# Side-chain choices in a minibinder for a ribonuclease H-like protein

The target is a bacterial 14.7 kDa ribonuclease H-like protein.

Target sequence: MTAGAEARGRTAAAAQHPSAGSPALVVKFDGGARGNPGPAAAAAVAFTPNGQRVAERAATLGHATNNVAEYRGLLLGLDLARELGAREVELVCDSELVAKQLRGEYRVKNPRLRPLWEEAHRCLRAFDRWTVRSVPRAENSEPDALLNRALDASREGSSHS

Starting binder: SIKKLDYRFNEEVVKKPENLIVLKGFIVRVRAKALANKGKGSEESKRKFKYYKQSFKDGLALYKKILAQ

Predicted starting complex, target first:
Amino acid sequence: MTAGAEARGRTAAAAQHPSAGSPALVVKFDGGARGNPGPAAAAAVAFTPNGQRVAERAATLGHATNNVAEYRGLLLGLDLARELGAREVELVCDSELVAKQLRGEYRVKNPRLRPLWEEAHRCLRAFDRWTVRSVPRAENSEPDALLNRALDASREGSSHS
Amino acid sequence: SIKKLDYRFNEEVVKKPENLIVLKGFIVRVRAKALANKGKGSEESKRKFKYYKQSFKDGLALYKKILAQ
Repeated sequence: MTAGAEARGRTAAAAQHPSAGSPALVVKFDGGARGNPGPAAAAAVAFTPNGQRVAERAATLGHATNNVAEYRGLLLGLDLARELGAREVELVCDSELVAKQLRGEYRVKNPRLRPLWEEAHRCLRAFDRWTVRSVPRAENSEPDALLNRALDASREGSSHS
Repeated sequence: SIKKLDYRFNEEVVKKPENLIVLKGFIVRVRAKALANKGKGSEESKRKFKYYKQSFKDGLALYKKILAQ
């Protein structure tokens, strides 16, 4: 049996499932505040390399700036990827700043962001390989929808916290 | 700090045979994280323990549901 027939069917050859050998996940993350600072939330969604949506996380953060919330989304995404057993992670966000800071292309001078950046790098050391890229907001809709749902739920007069 | 943390698997995806290993790995890992935070005393550790213990229970329940099908 040749690999060509399986390529037509979009089926991997006799190789293992994407999560079985050296599992890799794509994690889209986002964070945002209503006001800057304001009520904030973060979310992350994990996909298999072939695009299947596996799991998601969302959290409310109390008051934060947009950039702090984005980093909290990154940290949620990294935790999610490790909990799902990924040894490789492709991170996707709609923040060029966070992506460039994580790749070391921009310095992190803000004292509110630097501890989060440091924690993110500590988490990243657990992966065999990682990448991060920024995309247009429309291409990051899954975590955006989740974080907004979390904010909407908290605003409807739910209890403290 | 995190005020409320929500977690959800896509059941239709993880019940597929090729993806079940992901759910099994998750269960093992969140159990380990729960144990690592058990009895530590800090408010952060108490919150993490509660979260990971619930994550373990939910993951295990889903796994058992899938096996019964």

All structures and binding effects described here are computed predictions, not measurements.

## The second helix and the N-terminal loop

V22, in the binder's second helix, rests against target L84. What does V22S do to the predicted strength of the complex?

Result: Nothing notable, so the starting design remains the current lead. Serine only grazes L84, while binder N19, L20 and I21 pick up contacts that may offset losses here and elsewhere.

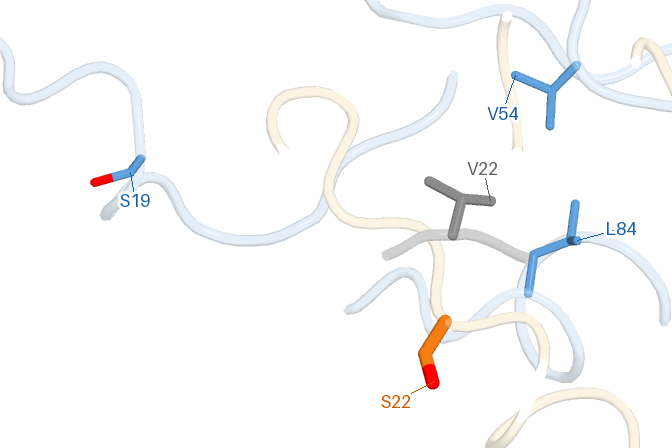
V22S near target V54 and L84, with the old side chain in gray, the new one in orange and target residues in blue. Here and below, any dashes link polar atoms that lie close in one sampled model; a bond that most other predictions lack is treated as absent in the text.

Binder E18, in the same helix, just brushes target Q52. Does E18Q raise, lower or preserve predicted binding?

Result: It preserves it, and the edit is not kept. Glutamine finds no steady partner, which suggests that the negative charge here contributes little.

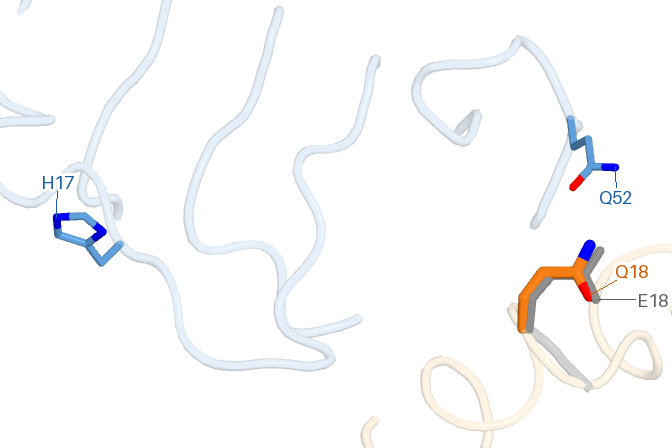
E18Q beside target H17 and Q52.

F9, in the binder's N-terminal loop, lies against target V54, A55 and L84. Would skipping F9D mean missing a better binder?

Result: No, predicted binding declines sharply. The candidate cannot be placed reliably on the target. A likely reason is that aspartate removes a broad nonpolar surface and brings a charge that is costly to bury.

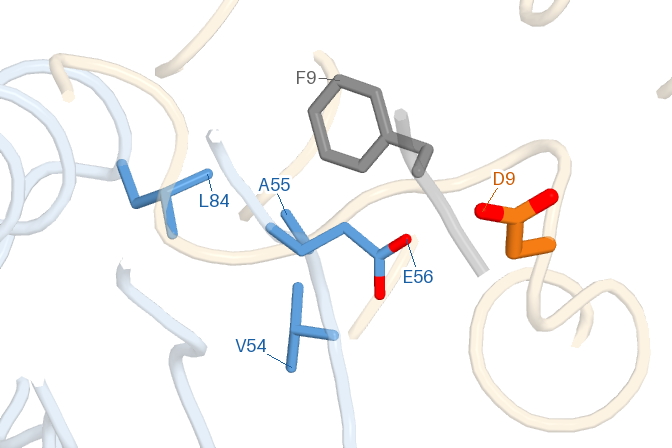
F9D overlaid on the current lead's pose, with target V54, A55 and L84.

In the same loop, binder L5 skims target R57, A58, A59 and L76. Which is expected to bind more strongly, L5W or the current lead?

Result: The current lead. Tryptophan makes only glancing contact with R57 and A58, and binder K4 loses its hydrogen bonds to target T60. The bulky ring may nudge the loop away from the target strand it pairs with.

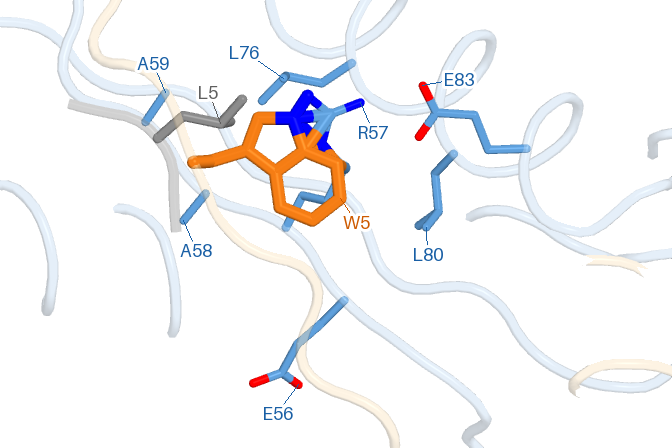
L5W among target R57, A58, A59 and L76.

## Around target E83, L84 and R57

Binder F26, in the second helix, presses on E83 and L84 of a target helix. Is F26W likely to reinforce the interaction?

Result: No, it is predicted to undermine it severely. No dependable binding arrangement emerges, perhaps because a space that suits one ring cannot take tryptophan's two.

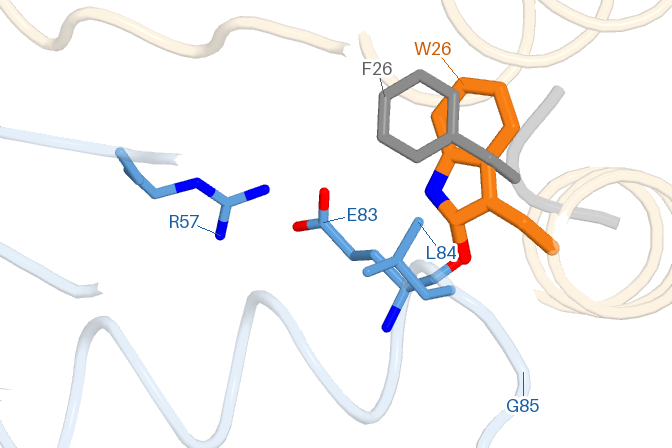
F26W with target E83, L84 and G85.

Y52, in the binder's third helix, hydrogen bonds to target E83. How does Y52H affect the modelled strength of the complex?

Result: It makes little difference, and the current lead stands. Histidine scarcely reaches E83, so the tyrosine's hydrogen bond appears dispensable.

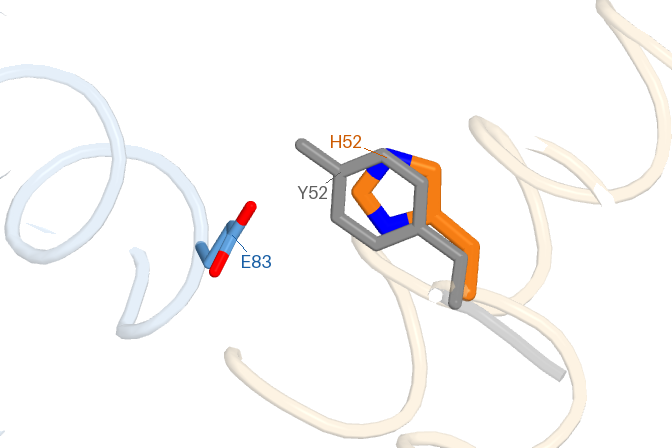
Y52H next to target E83.

Binder V22 still has target L84 as its one packing partner. What does V22F do to the predicted strength of the complex?

Result: It strengthens it greatly, and this candidate becomes the current lead. The ring keeps L84 and also reaches target L25 and V54, spanning the helix and the neighbouring strands. Covering more of this hydrophobic patch probably outweighs the loss of binder N10's packing against V54 and binder Y52's hydrogen bond to target E83.

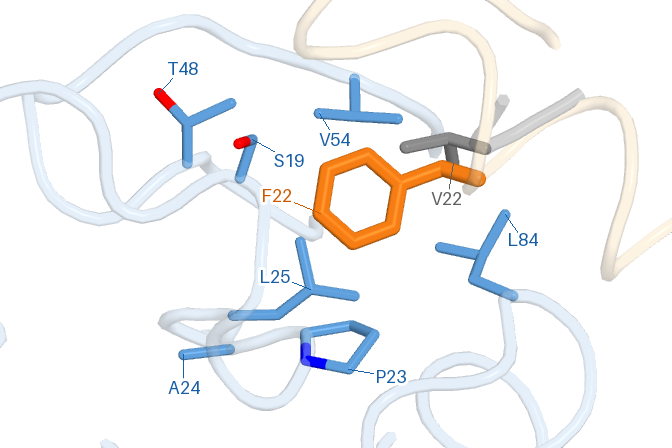
V22F among target L25, V54 and L84.

In the new lead, binder loop residue Y7 makes only light contact with target E56 and R57. Is Y7Q expected to raise, lower or preserve binding?

Result: To lower it steeply, leaving the binder's placement uncertain. The tyrosine's faint contacts do not explain so large an effect, though a flexible, polar side chain may be a poor support for this loop.

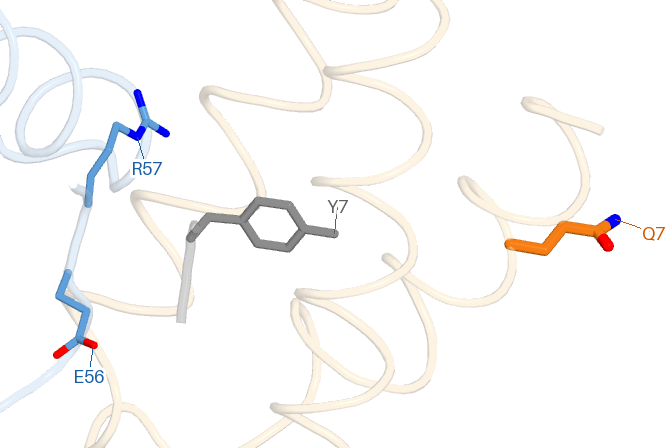
Y7Q overlaid on the current lead's pose, with target E56 and R57.

Binder Y51, in the third helix, now only grazes target R57. Would leaving out Y51F mean missing a better binder?

Result: Yes, it is predicted to bind better, and it joins V22F in the current lead. Phenylalanine touches R57 just as lightly, but binder Y7 gains hydrogen bonds to target R57 and E83 and settles against E83. The benefit of removing the hydroxyl may therefore be indirect, through rearranged neighbours.

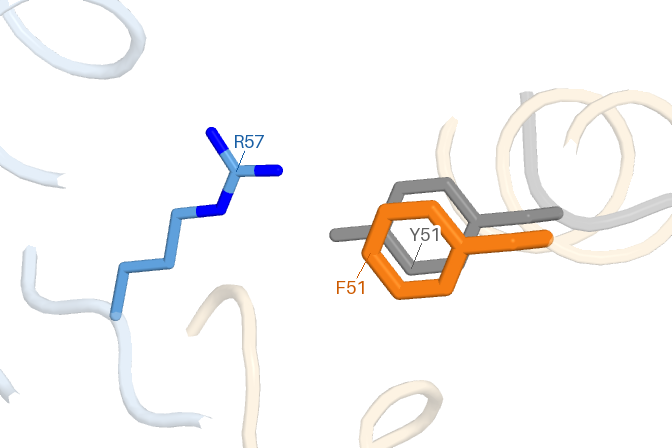
Y51F beside target R57.

## The loop along the target's strands

Binder L5 now shares a backbone hydrogen bond with target A58. Which binds more strongly in the predictions, L5F or the current lead?

Result: Neither; they look equivalent, and leucine stays. Phenylalanine keeps the backbone bond and adds packing against target A58 and A150, without evident benefit. The position seems to accept a single ring more readily than the larger tryptophan.

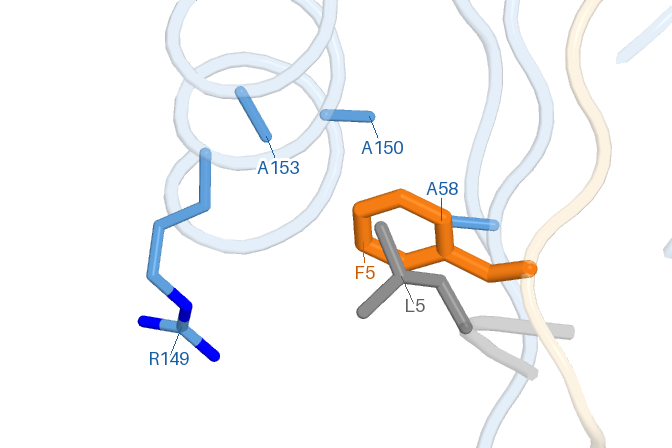
L5F with target A58 and A150.

Binder Y7 hydrogen bonds to target R57 and E83, and leans on both as well as on target L80. Does Y7V improve predicted binding?

Result: Yes, it goes up, and the edit is carried into the current lead. Valine gives up both hydrogen bonds but still nestles against R57 and L80. Taken with Y7Q, this suggests that nonpolar packing matters more here than polar contacts. Valine's branched shape also favors an extended backbone, which may help the loop follow the target strand.

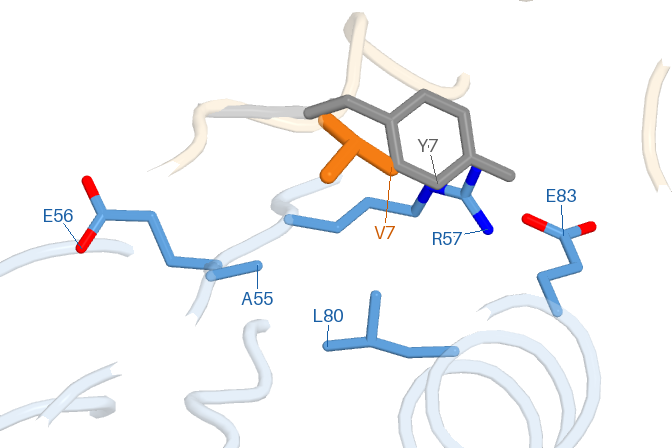
Y7V among target R57, L80 and E83.

In the current lead, binder F9 sits against target A55 and L84. Is the interaction likely to be reinforced by F9L?

Result: No, it is expected to be badly undermined. Leucine only skims target V54, A55 and L84, and farther along the loop binder I2 loses contact with target L61 and R72. Hydrophobicity alone seems insufficient: the site probably needs the ring's reach and flat shape.

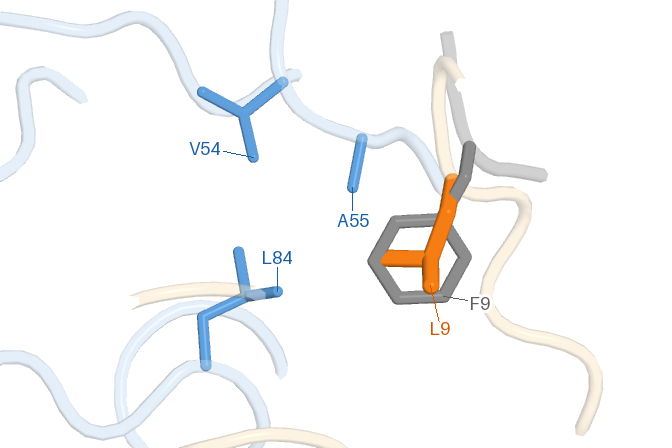
F9L with target V54, A55 and L84.

Binder loop residue K3 pairs with target T60 through a backbone hydrogen bond. What does K3R do to the computed strength of the complex?

Result: Nothing notable, so lysine stays. Arginine makes the same bond, as is reasonable for a contact that uses only main-chain atoms.

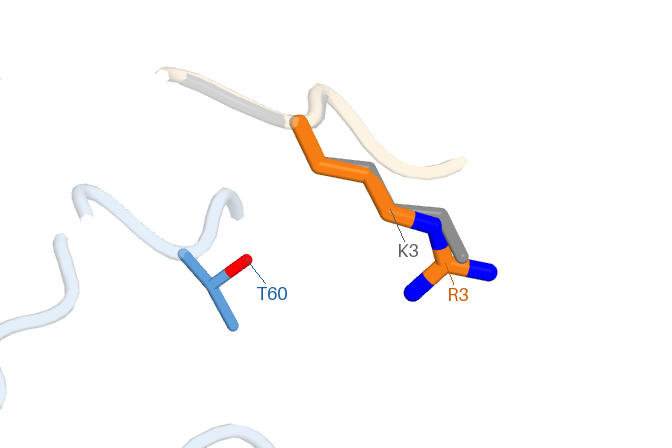
K3R beside target T60.

## The second helix and the interface rim

Binder F26 lies against target E83 and L84, and now also has a backbone hydrogen bond to E83. Does F26N raise, lower or preserve predicted binding?

Result: It lowers it drastically, and no convincing complex is modelled. Small, polar asparagine probably cannot replace the ring's packing. Since tryptophan also fares badly, both size and chemistry appear to matter.

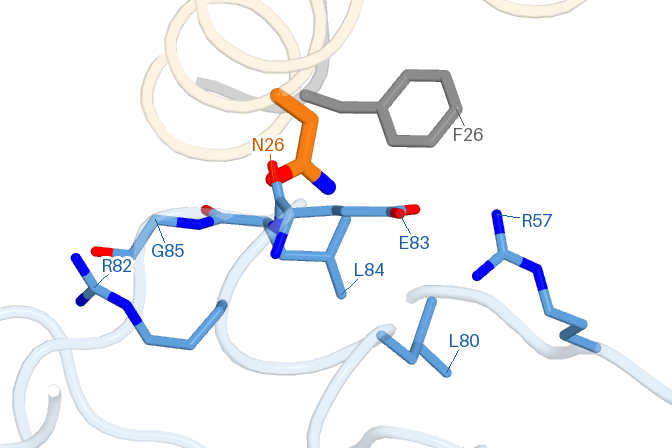
F26N overlaid on the current lead's pose, with target L80, E83 and L84.

Binder F22 covers target L25, V54 and L84. Would dropping F22K from consideration mean missing a better binder?

Result: No, predicted binding falls a long way. Lysine makes only fleeting contact with the patch, the binder shifts, and its I2 comes away from target L61 and R72. Losing the ring and placing a charge among nonpolar side chains probably both contribute.

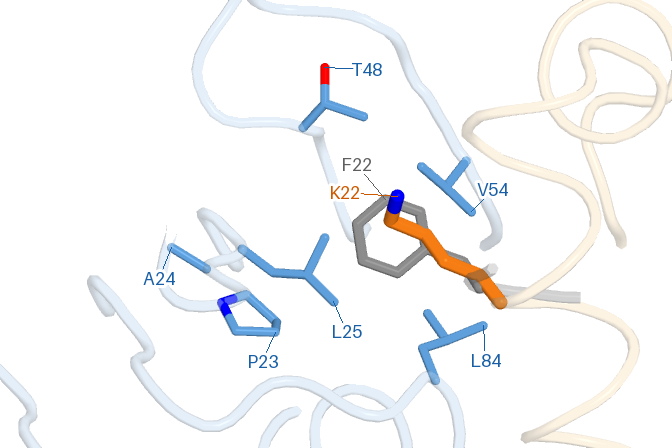
F22K among target L25, V54 and L84.

S1, at the tip of the binder's loop, brushes target T60, L61 and G62. Which ranks higher for predicted binding, S1Q or the current lead?

Result: Neither, and serine is retained. Glutamine touches the same residues just as lightly, suggesting that this end of the chain adds little.

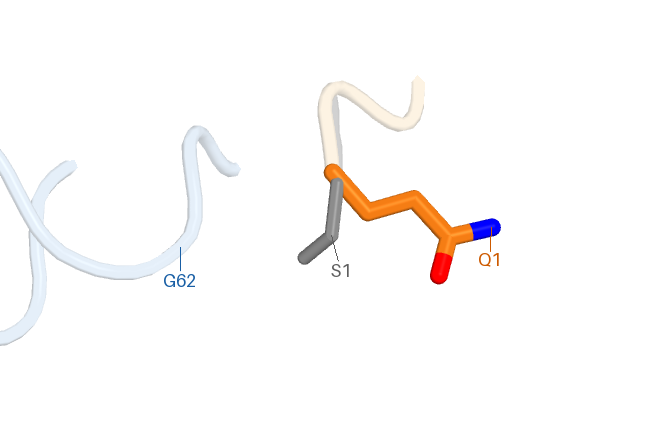
S1Q near target G62.

Binder N19, in the second helix, is in slight contact with target T48 and Q52. Does N19Y make the modelled binder hold the target better?

Result: No, it is predicted to bind far worse. Tyrosine merely grazes target L84, while binder K16 loses a hydrogen bond to target Q52 and binder K4 parts from target R57. The larger residue may disturb how the helix sits, although the contacts do not fully explain the drop.

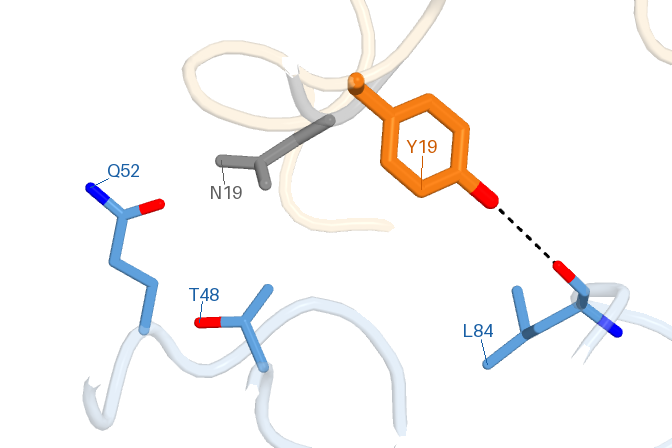
N19Y with target T48, Q52 and L84.

Binder loop residue K4 rests on target L76 and R57, close to the latter's like charge. Is K4R likely to reinforce the interaction?

Result: No, predicted binding is left about as it is, and the current lead stands. Arginine adds packing against target A59 and salt bridges to target D79 and E83, but remains near R57. The bridges may do little more than repay the cost of taking charged groups out of water.

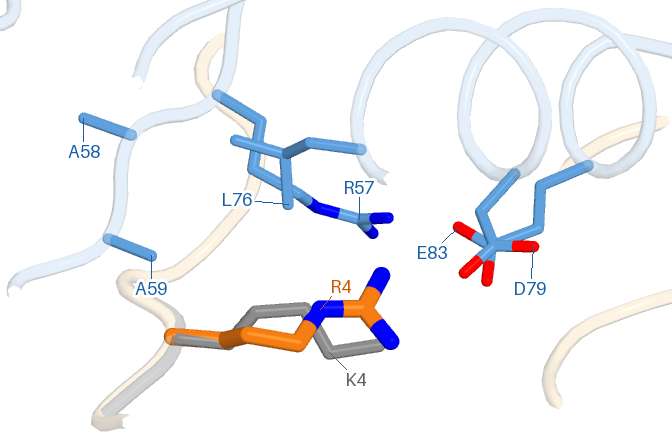
K4R among target R57, L76, D79 and E83.

## The whole interface

The best design overall carries V22F, Y51F and Y7V, and is predicted to bind far better than the start, with a confidently modelled interface.

Final binder: SIKKLDVRFNEEVVKKPENLIFLKGFIVRVRAKALANKGKGSEESKRKFKFYKQSFKDGLALYKKILAQ

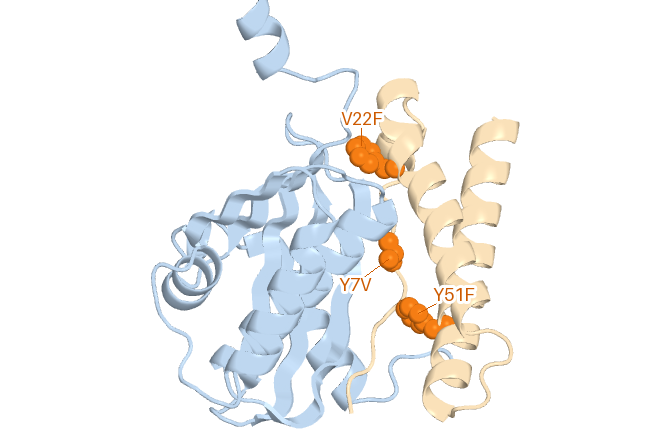
The final complex, with the target in pale blue, the binder in pale orange and the side chains that differ from the start as orange spheres.

What does this target want from a binder?

The predictions favor phenylalanines at binder positions 9, 22 and 26, gathered around target L84, with F22 extending to target L25 and V54. They also favor a loop that pairs with the target strand, where binder K3, L5, R8 and N10 form backbone hydrogen bonds to target T60, A58, E56 and V54, respectively. Compact, nonpolar valine is preferred at binder position 7, against target R57 and L80, and phenylalanine is preferred to tyrosine at position 51.

Binder positions 1, 3, 4, 18 and 52 tolerate the edits tried without predicted gain, even where salt bridges are added. The predictions argue against polar or charged replacements for the aromatic rings at 7, 9, 22 and 26, against shrinking F9 to leucine, and against the added bulk of tryptophan at 5 or 26 or tyrosine at 19.